The binder covers a surface of the target, a DUF6036 domain-containing protein, made up of an exposed β-strand edge and the loops beside it. The edge offers backbone hydrogen bonds, and next to it lies a patch of leucine, isoleucine and phenylalanine side chains bordered by aspartates.

Target sequence: MSNDYREFLKLLSCHKVKYVIVGAHAVVAYSRPRATGDLDVLIEISKENAGKIVTVLKEFGFGSLDLKTDDFCKPGFVIQLGYEPNRIDILTSITGVKWAEIWKNKTRGIFGSSNIPVYFIGEKQLIKNKIATGRDQDLIDVKRLKSVKKKNKPL

Starting minibinder, 63 residues: NRPYKVIIANITDAEIRRLGKEADFLYKRKGKFAFLYFARQSDADKGKHFARGKRQVYVRKKQ

In the starting design, the binder's fourth strand and the following loop pair with the backbone of target Gly76, Val78, Gln80 and Gly82, while its first and third strands rest against target Leu65. All structures and binding effects here are computed, not measured. Each mutant is made from, and compared with, the best design so far, called the reference. Edits always refer to binder positions.

## Mutant 1: p.Val59Ile

Once p.Val59Ile is introduced, the predicted interaction with the target weakens. Binder Val59 sits on the fourth strand against target Ile79. Isoleucine adds only a methylene group, yet the complex can no longer be modelled reliably, so there are no new contacts to explain the loss. Valine stays.

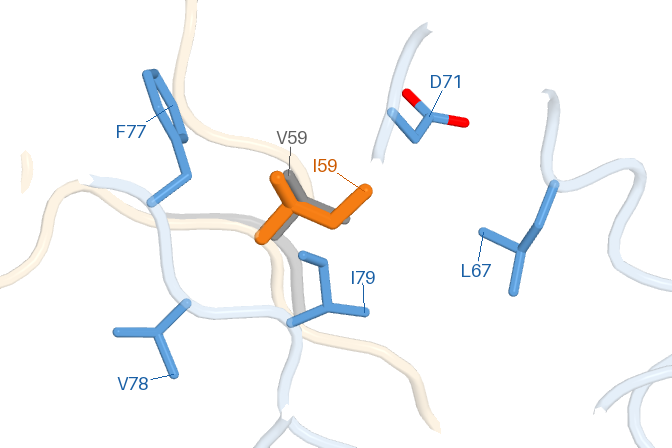
The p.Val59Ile edit beside target Asp71, Phe77 and Ile79, with the old side chain in gray, the new one in orange and target residues in blue. Each close-up shows one of several predicted models, with close polar atoms joined by dashes; the description keeps to bonds found in a majority of the models.

## Mutant 2: p.Val59Phe

The model suggests that p.Val59Phe leaves affinity lower than before. An aromatic ring replaces the compact valine next to target Ile79, and the binder's placement becomes uncertain. The ring may be too bulky for this spot, and the edit is dropped.

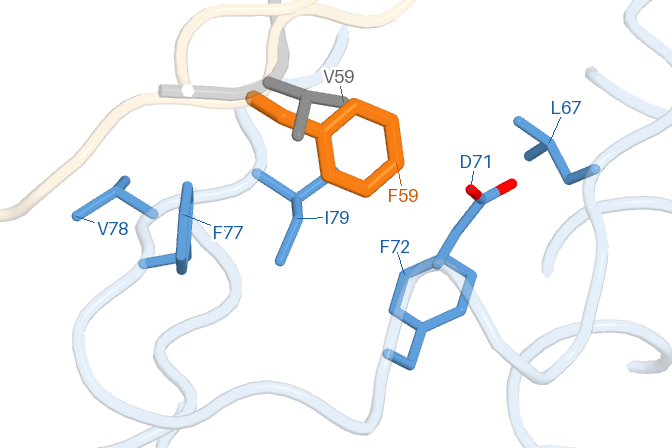
The p.Val59Phe edit near target Phe72, Phe77 and Ile79.

## Mutant 3: p.Val59Tyr

The predicted binding call for p.Val59Tyr is a large loss. No dependable docking emerges. Tyrosine brings both a ring and a hydroxyl to the nonpolar contact with target Ile79, plausibly adding the cost of burying a polar group to that of crowding. The starting design remains the reference.

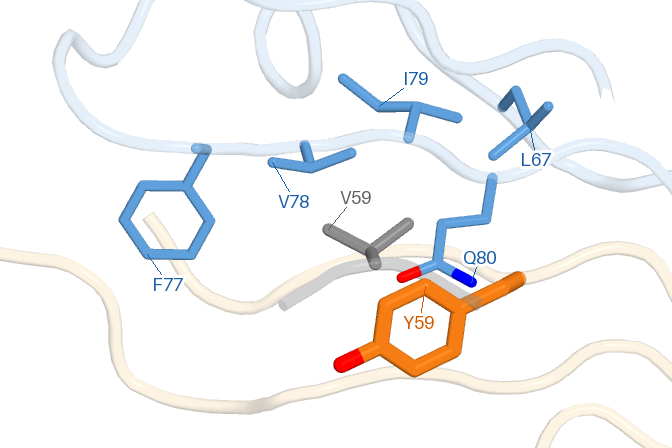
The p.Val59Tyr mutant laid onto the reference pose, near target Leu67, Phe77 and Ile79.

## Mutant 4: p.Phe35Thr/p.Lys61Pro

With p.Phe35Thr/p.Lys61Pro in place, the modelled interaction strengthens. On the binder's third strand, Phe35 lies against target Leu65 and Asp66, whereas Thr35 makes no lasting contact. On its fourth, Lys61 only grazes target Gly76 and Phe77, whereas Pro61 settles against Phe77. Proline offers a nonpolar ring and restricts the backbone, which may suit this end of the strand.

Elsewhere, target Asp66 switches its salt bridge from binder Lys28 to Lys30 and gains contact with binder Phe33. Binder His49 gains a hydrogen bond to target Tyr83, while binder Arg60 loses its packing against target Gln80. Neither edit can be credited alone, and both enter the reference.

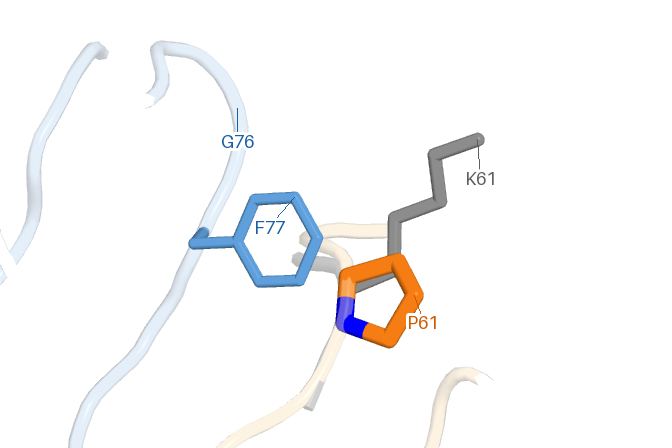
The p.Lys61Pro edit beside target Gly76 and Phe77.

## Mutant 5: p.Lys48Val/p.Val57Trp

The model puts affinity far lower after p.Lys48Val/p.Val57Trp. Lys48, on the binder's second helix, only skims target Gln80 and Tyr83, but binder Val57 nestles among target Phe62, Leu65, Leu67 and Leu81. The mutant finds no convincing placement. Tryptophan probably overfills that hydrophobic cluster, although the helix edit may contribute. Neither is kept.

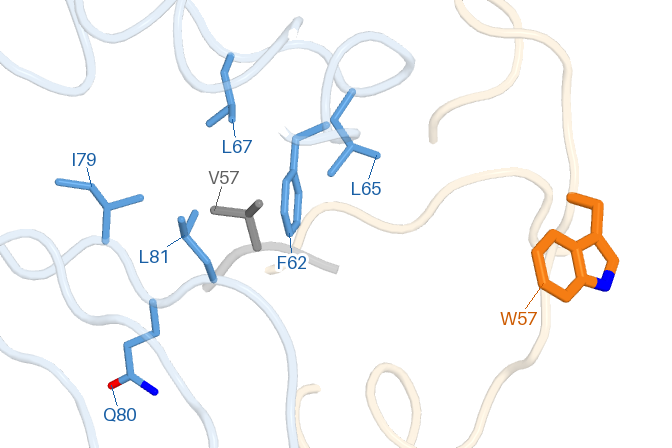
The p.Val57Trp edit laid onto the reference pose, among target Phe62, Leu65, Leu67 and Leu81.

## Mutant 6: p.Arg60Val/p.Lys62Asn

For p.Arg60Val/p.Lys62Asn, the computed call is a large loss of binding. Besides their backbone pairing, binder Arg60 and Lys62 both lean on target Val78, and they hydrogen-bond to target Gln80 and Thr95, respectively. The shorter replacements presumably lack the reach to combine packing with polar contacts, though the mutant complex is too uncertain to show this. The reference stands.

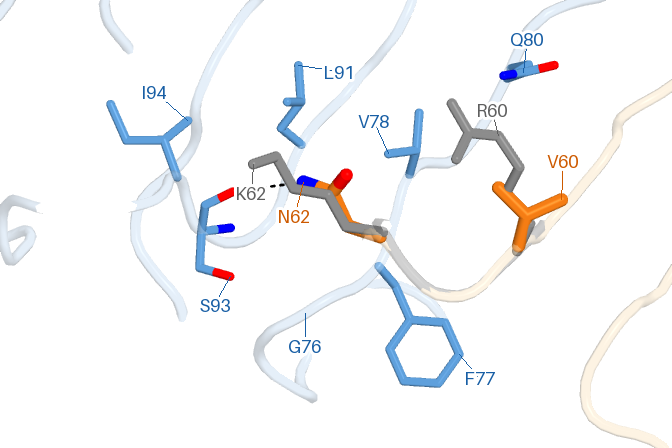
The p.Arg60Val/p.Lys62Asn edits near target Gly76, Val78 and Gln80.

## Mutant 7: p.Ile7Trp/p.Arg55Phe

Once p.Ile7Trp/p.Arg55Phe is introduced, the predicted interaction weakens sharply. Ile7, on the binder's first strand, touches target Leu65 and Leu67. Binder Arg55, in a loop, lies along target Gly61 and Phe62 and hydrogen-bonds to the Gly61 backbone. A phenylalanine side chain cannot make that bond, and tryptophan may crowd the leucines. Either could explain why no reliable arrangement appears, and both are discarded.

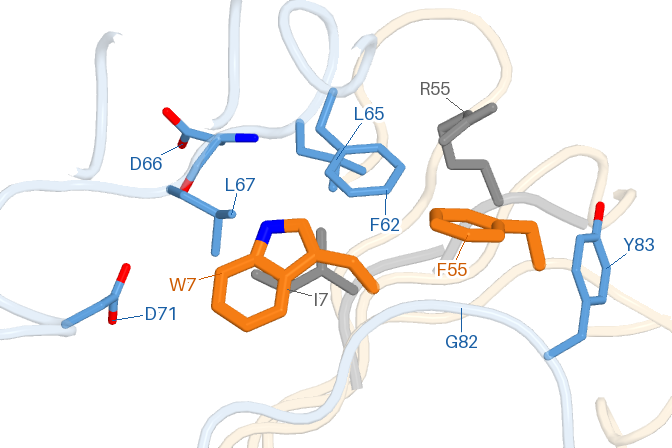
The p.Ile7Trp/p.Arg55Phe edits near target Phe62, Leu65 and Leu67.

## Mutant 8: p.Ala9Val/p.Val57Glu

The model suggests that p.Ala9Val/p.Val57Glu leaves affinity much lower than before. Binder Ala9, on the first strand, hardly reaches target Ser64 and Leu65. The likelier cause is binder Glu57, which would put a charge where valine meets the target's hydrophobic cluster, and stripping water from a carboxylate is costly. With paired edits and no trustworthy structure, this remains an inference. Neither edit is retained.

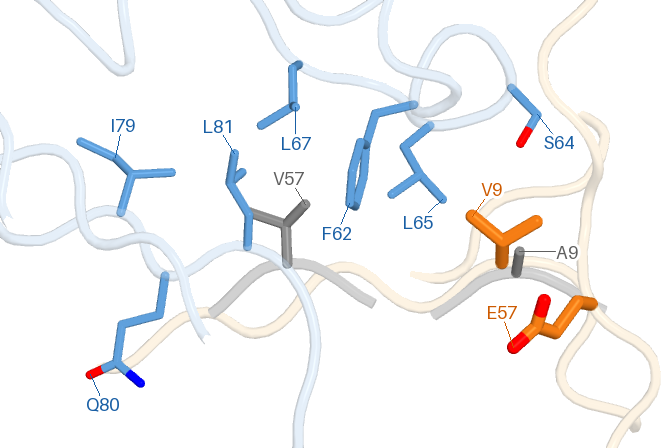
The p.Ala9Val/p.Val57Glu mutant laid onto the reference pose, near target Phe62, Ser64, Leu65 and Leu81.

## Mutant 9: p.Val59Ile

The predicted binding call for p.Val59Ile on the current reference is a gain. Binder Val59 here contacts target Phe77 and Ile79, while Ile59 contacts Ile79 and extends to target Asp71. The same edit is unfavorable in mutant 1, so its effect depends on the background, which now includes binder Thr35 and Pro61. Perhaps these seat the strand so that a slightly longer side chain fits. Ile59 is carried forward.

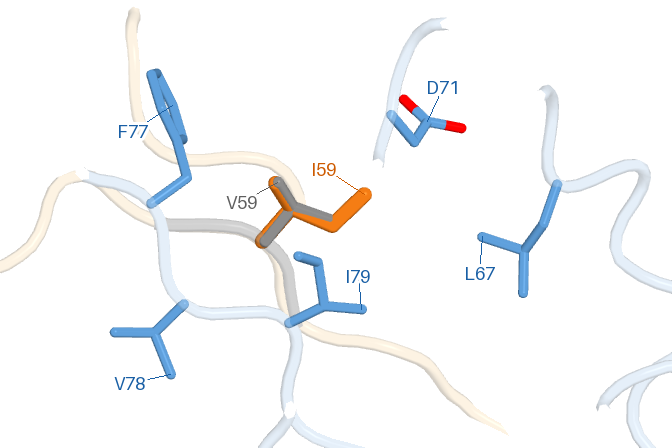
The p.Val59Ile edit among target Asp71, Phe77 and Ile79.

## Mutant 10: p.Ile7Leu/p.Lys48Ala

With p.Ile7Leu/p.Lys48Ala added, the modelled interaction strengthens. In this reference, binder Ile7 touches only target Leu65. Leucine, which branches farther from the backbone, spreads across target Leu65, Asp66 and Leu67. Binder position 48 contacts target Tyr83 as either lysine or alanine.

One close approach of like charges disappears (binder Lys30, target Lys68) as another appears (binder Arg60, target Arg87). The broader packing may explain the gain, but the edits are not separated. Both join the reference.

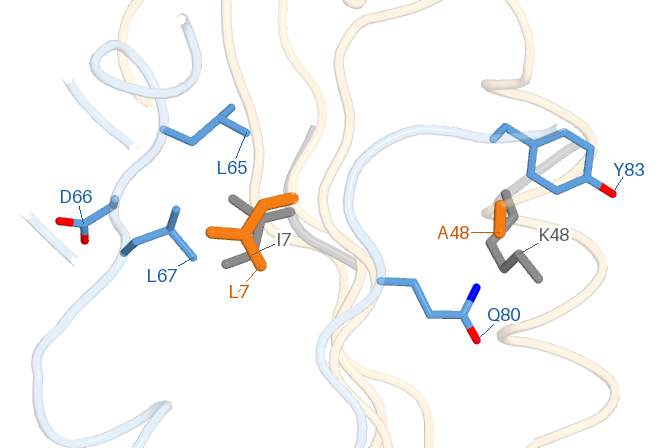
The p.Ile7Leu/p.Lys48Ala edits with target Leu65, Asp66, Leu67 and Tyr83.

## Mutant 11: p.Ala48Ser

According to the model, p.Ala48Ser leaves affinity higher than before. Binder Ala48 rests on target Tyr83, whereas the more polar serine scarcely meets it, so the contacts do not explain the improvement. Ser48 is kept.

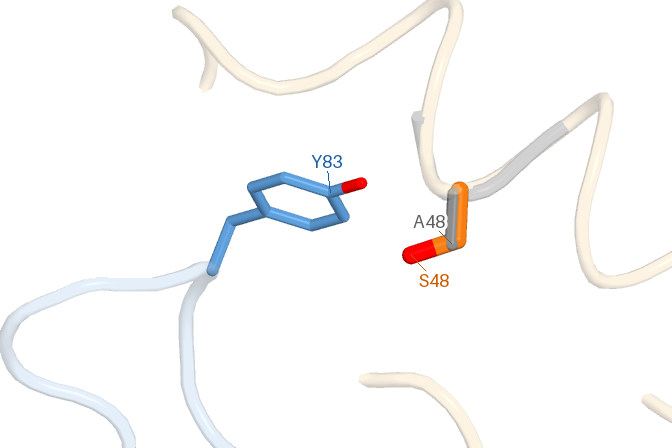
The p.Ala48Ser edit beside target Tyr83.

## Mutant 12: p.Leu7Val

The computed call for p.Leu7Val is a loss of binding. Valine keeps the contact with target Leu65 but gives up Asp66 and Leu67. Binder Gln56 also loses touch with target Tyr83, and a salt bridge gained between binder Lys30 and target Asp66 does not compensate. This single edit suggests that reach matters at binder position 7, where leucine stays.

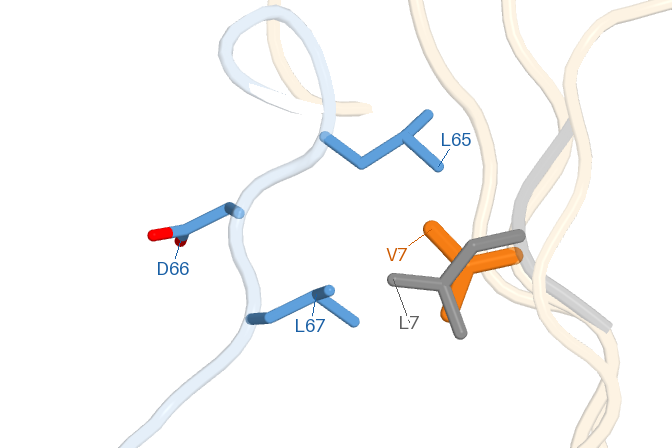
The p.Leu7Val edit near target Leu65, Asp66 and Leu67.

## Mutant 13: p.Arg52Leu/p.Lys62Tyr

Once p.Arg52Leu/p.Lys62Tyr is introduced, the predicted interaction weakens. Binder loop position 52 contacts target Tyr83 with either side chain. Binder Tyr62 preserves the backbone bond to target Gly76 and the contact with Val78, and adds Phe77, but lacks lysine's hydrogen bond to the backbone of target Ser93.

Binder Phe33, His49 and Ile59 also lose their respective interactions with target Ser64, Tyr83 and Phe77. The new aromatic contact apparently does not repay these losses, and the reference is unchanged.

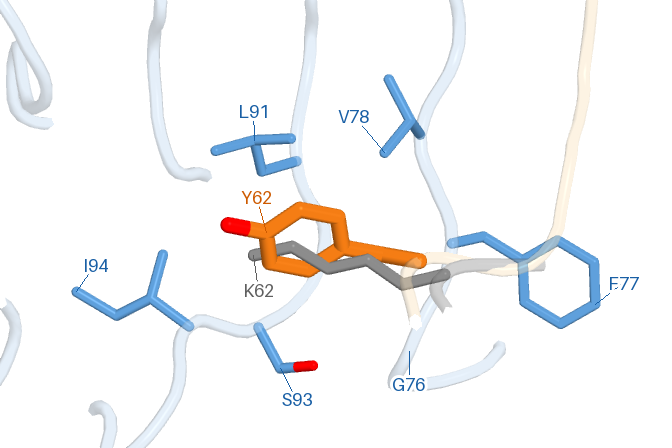
The p.Lys62Tyr edit near target Gly76, Phe77, Val78 and Ser93.

## Mutant 14: p.Arg52Val/p.Arg60Pro

The model suggests that p.Arg52Val/p.Arg60Pro lowers affinity greatly. In the reference, binder Arg52 lies against target Tyr83, and binder Arg60 pairs with the backbone of target Val78. The mutant has no well-defined binding mode. Proline lacks an amide hydrogen, so it probably interrupts the strand pairing, besides removing arginine's bond to target Gln80. The share due to binder Val52 is unknown, and both edits are dropped.

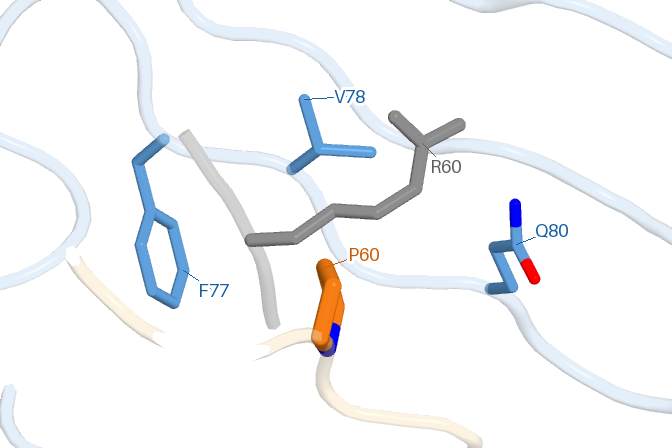
The p.Arg60Pro edit opposite target Phe77, Val78 and Gln80.

## Mutant 15: p.Ile8Val

The predicted binding call for p.Ile8Val is essentially no change. Both side chains at this first-strand position only brush target Leu65, so the trimming seems to remove little from the interface. The reference keeps Ile8.

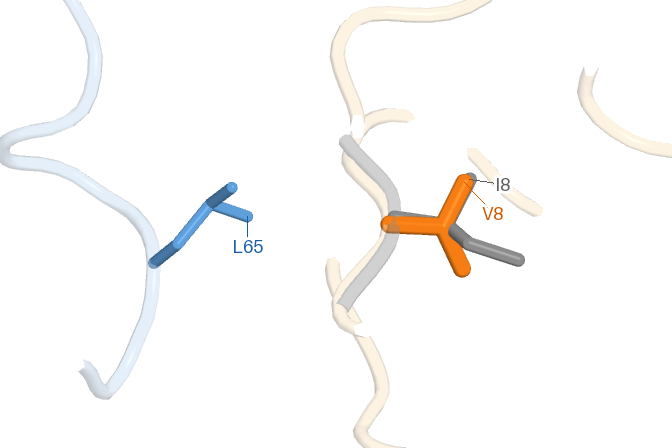
The p.Ile8Val edit near target Leu65.

## Mutant 16: p.His49Phe

After p.His49Phe, the modelled interaction persists at about the same strength. Histidine on the binder's second helix hydrogen-bonds to target Tyr83, whereas phenylalanine lies against it, and binder Gln56 loses its own contact with that tyrosine. Nonpolar packing may roughly replace what is lost. His49 is retained.

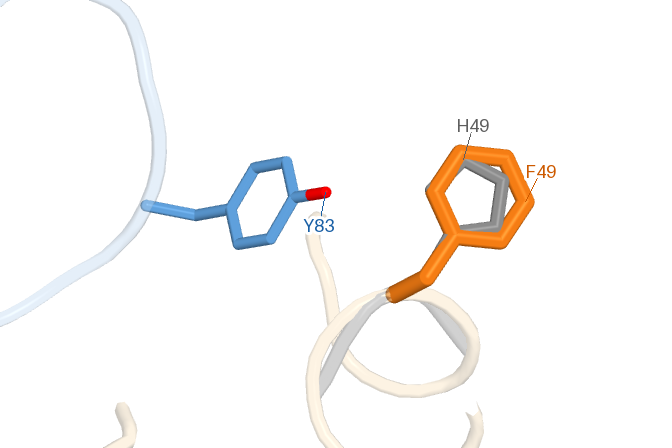
The p.His49Phe edit beside target Tyr83.

## Mutant 17: p.Pro3Trp/p.Ile8Trp

The model puts affinity far lower with p.Pro3Trp/p.Ile8Trp. Binder Pro3, in a loop, and Ile8 make only marginal contact with target Phe77 and Leu65, respectively, yet the mutant cannot be placed with any certainty. Lost contacts hardly account for this, and the bulky rings may instead disturb the binder's own fold. Neither edit is adopted.

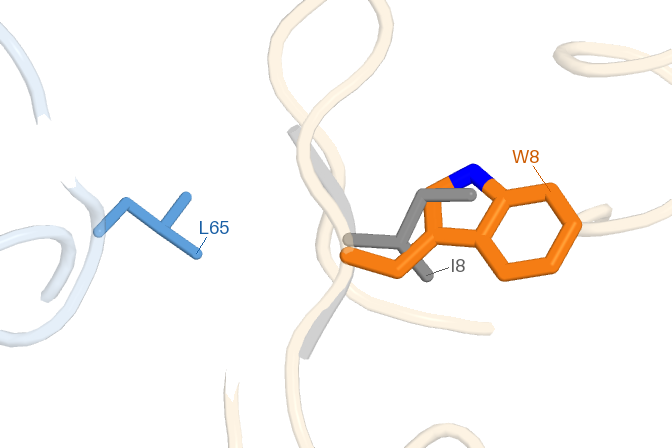
The p.Ile8Trp edit laid onto the reference pose, near target Leu65.

## What the target asks of a binder

The best design overall is mutant 11. It differs from the start by p.Ile7Leu/p.Phe35Thr/p.Lys48Ser/p.Val59Ile/p.Lys61Pro, is predicted to bind far better, and has a confidently modelled interface.

Final sequence: NRPYKVLIANITDAEIRRLGKEADFLYKRKGKFATLYFARQSDADKGSHFARGKRQVYIRPKQ

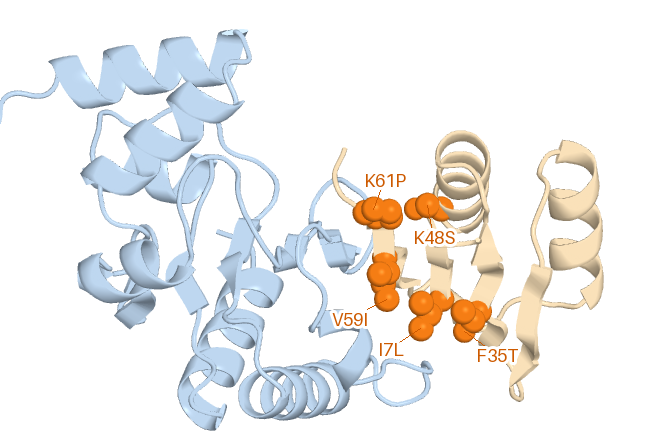
The whole final complex, with the target in pale blue, the binder in pale orange and the side chains that differ from the start as orange spheres.

The predictions favor a binder whose residues 56, 58, 60 and 62 pair their backbones with the target's exposed strand edge. Between them, they favor compact nonpolar side chains: valine at 57 in the target's hydrophobic cluster, proline at 61 against target Phe77, and isoleucine at 59 once Thr35 and Pro61 are present. Long basic residues at binder positions 55, 60 and 62 combine packing with hydrogen bonds, while leucine at 7 spans the target loop from Leu65 to Leu67. Near target Tyr83, serine is preferred to alanine at binder position 48, and either histidine or phenylalanine serves at 49.

The predictions disfavor aromatic rings at binder position 59 and shortening position 7 to valine. Less directly, because the evidence comes from paired edits, they argue against bulk or charge at 57, proline at 60, replacing the long basic side chains, and tryptophan at 3, 7 or 8.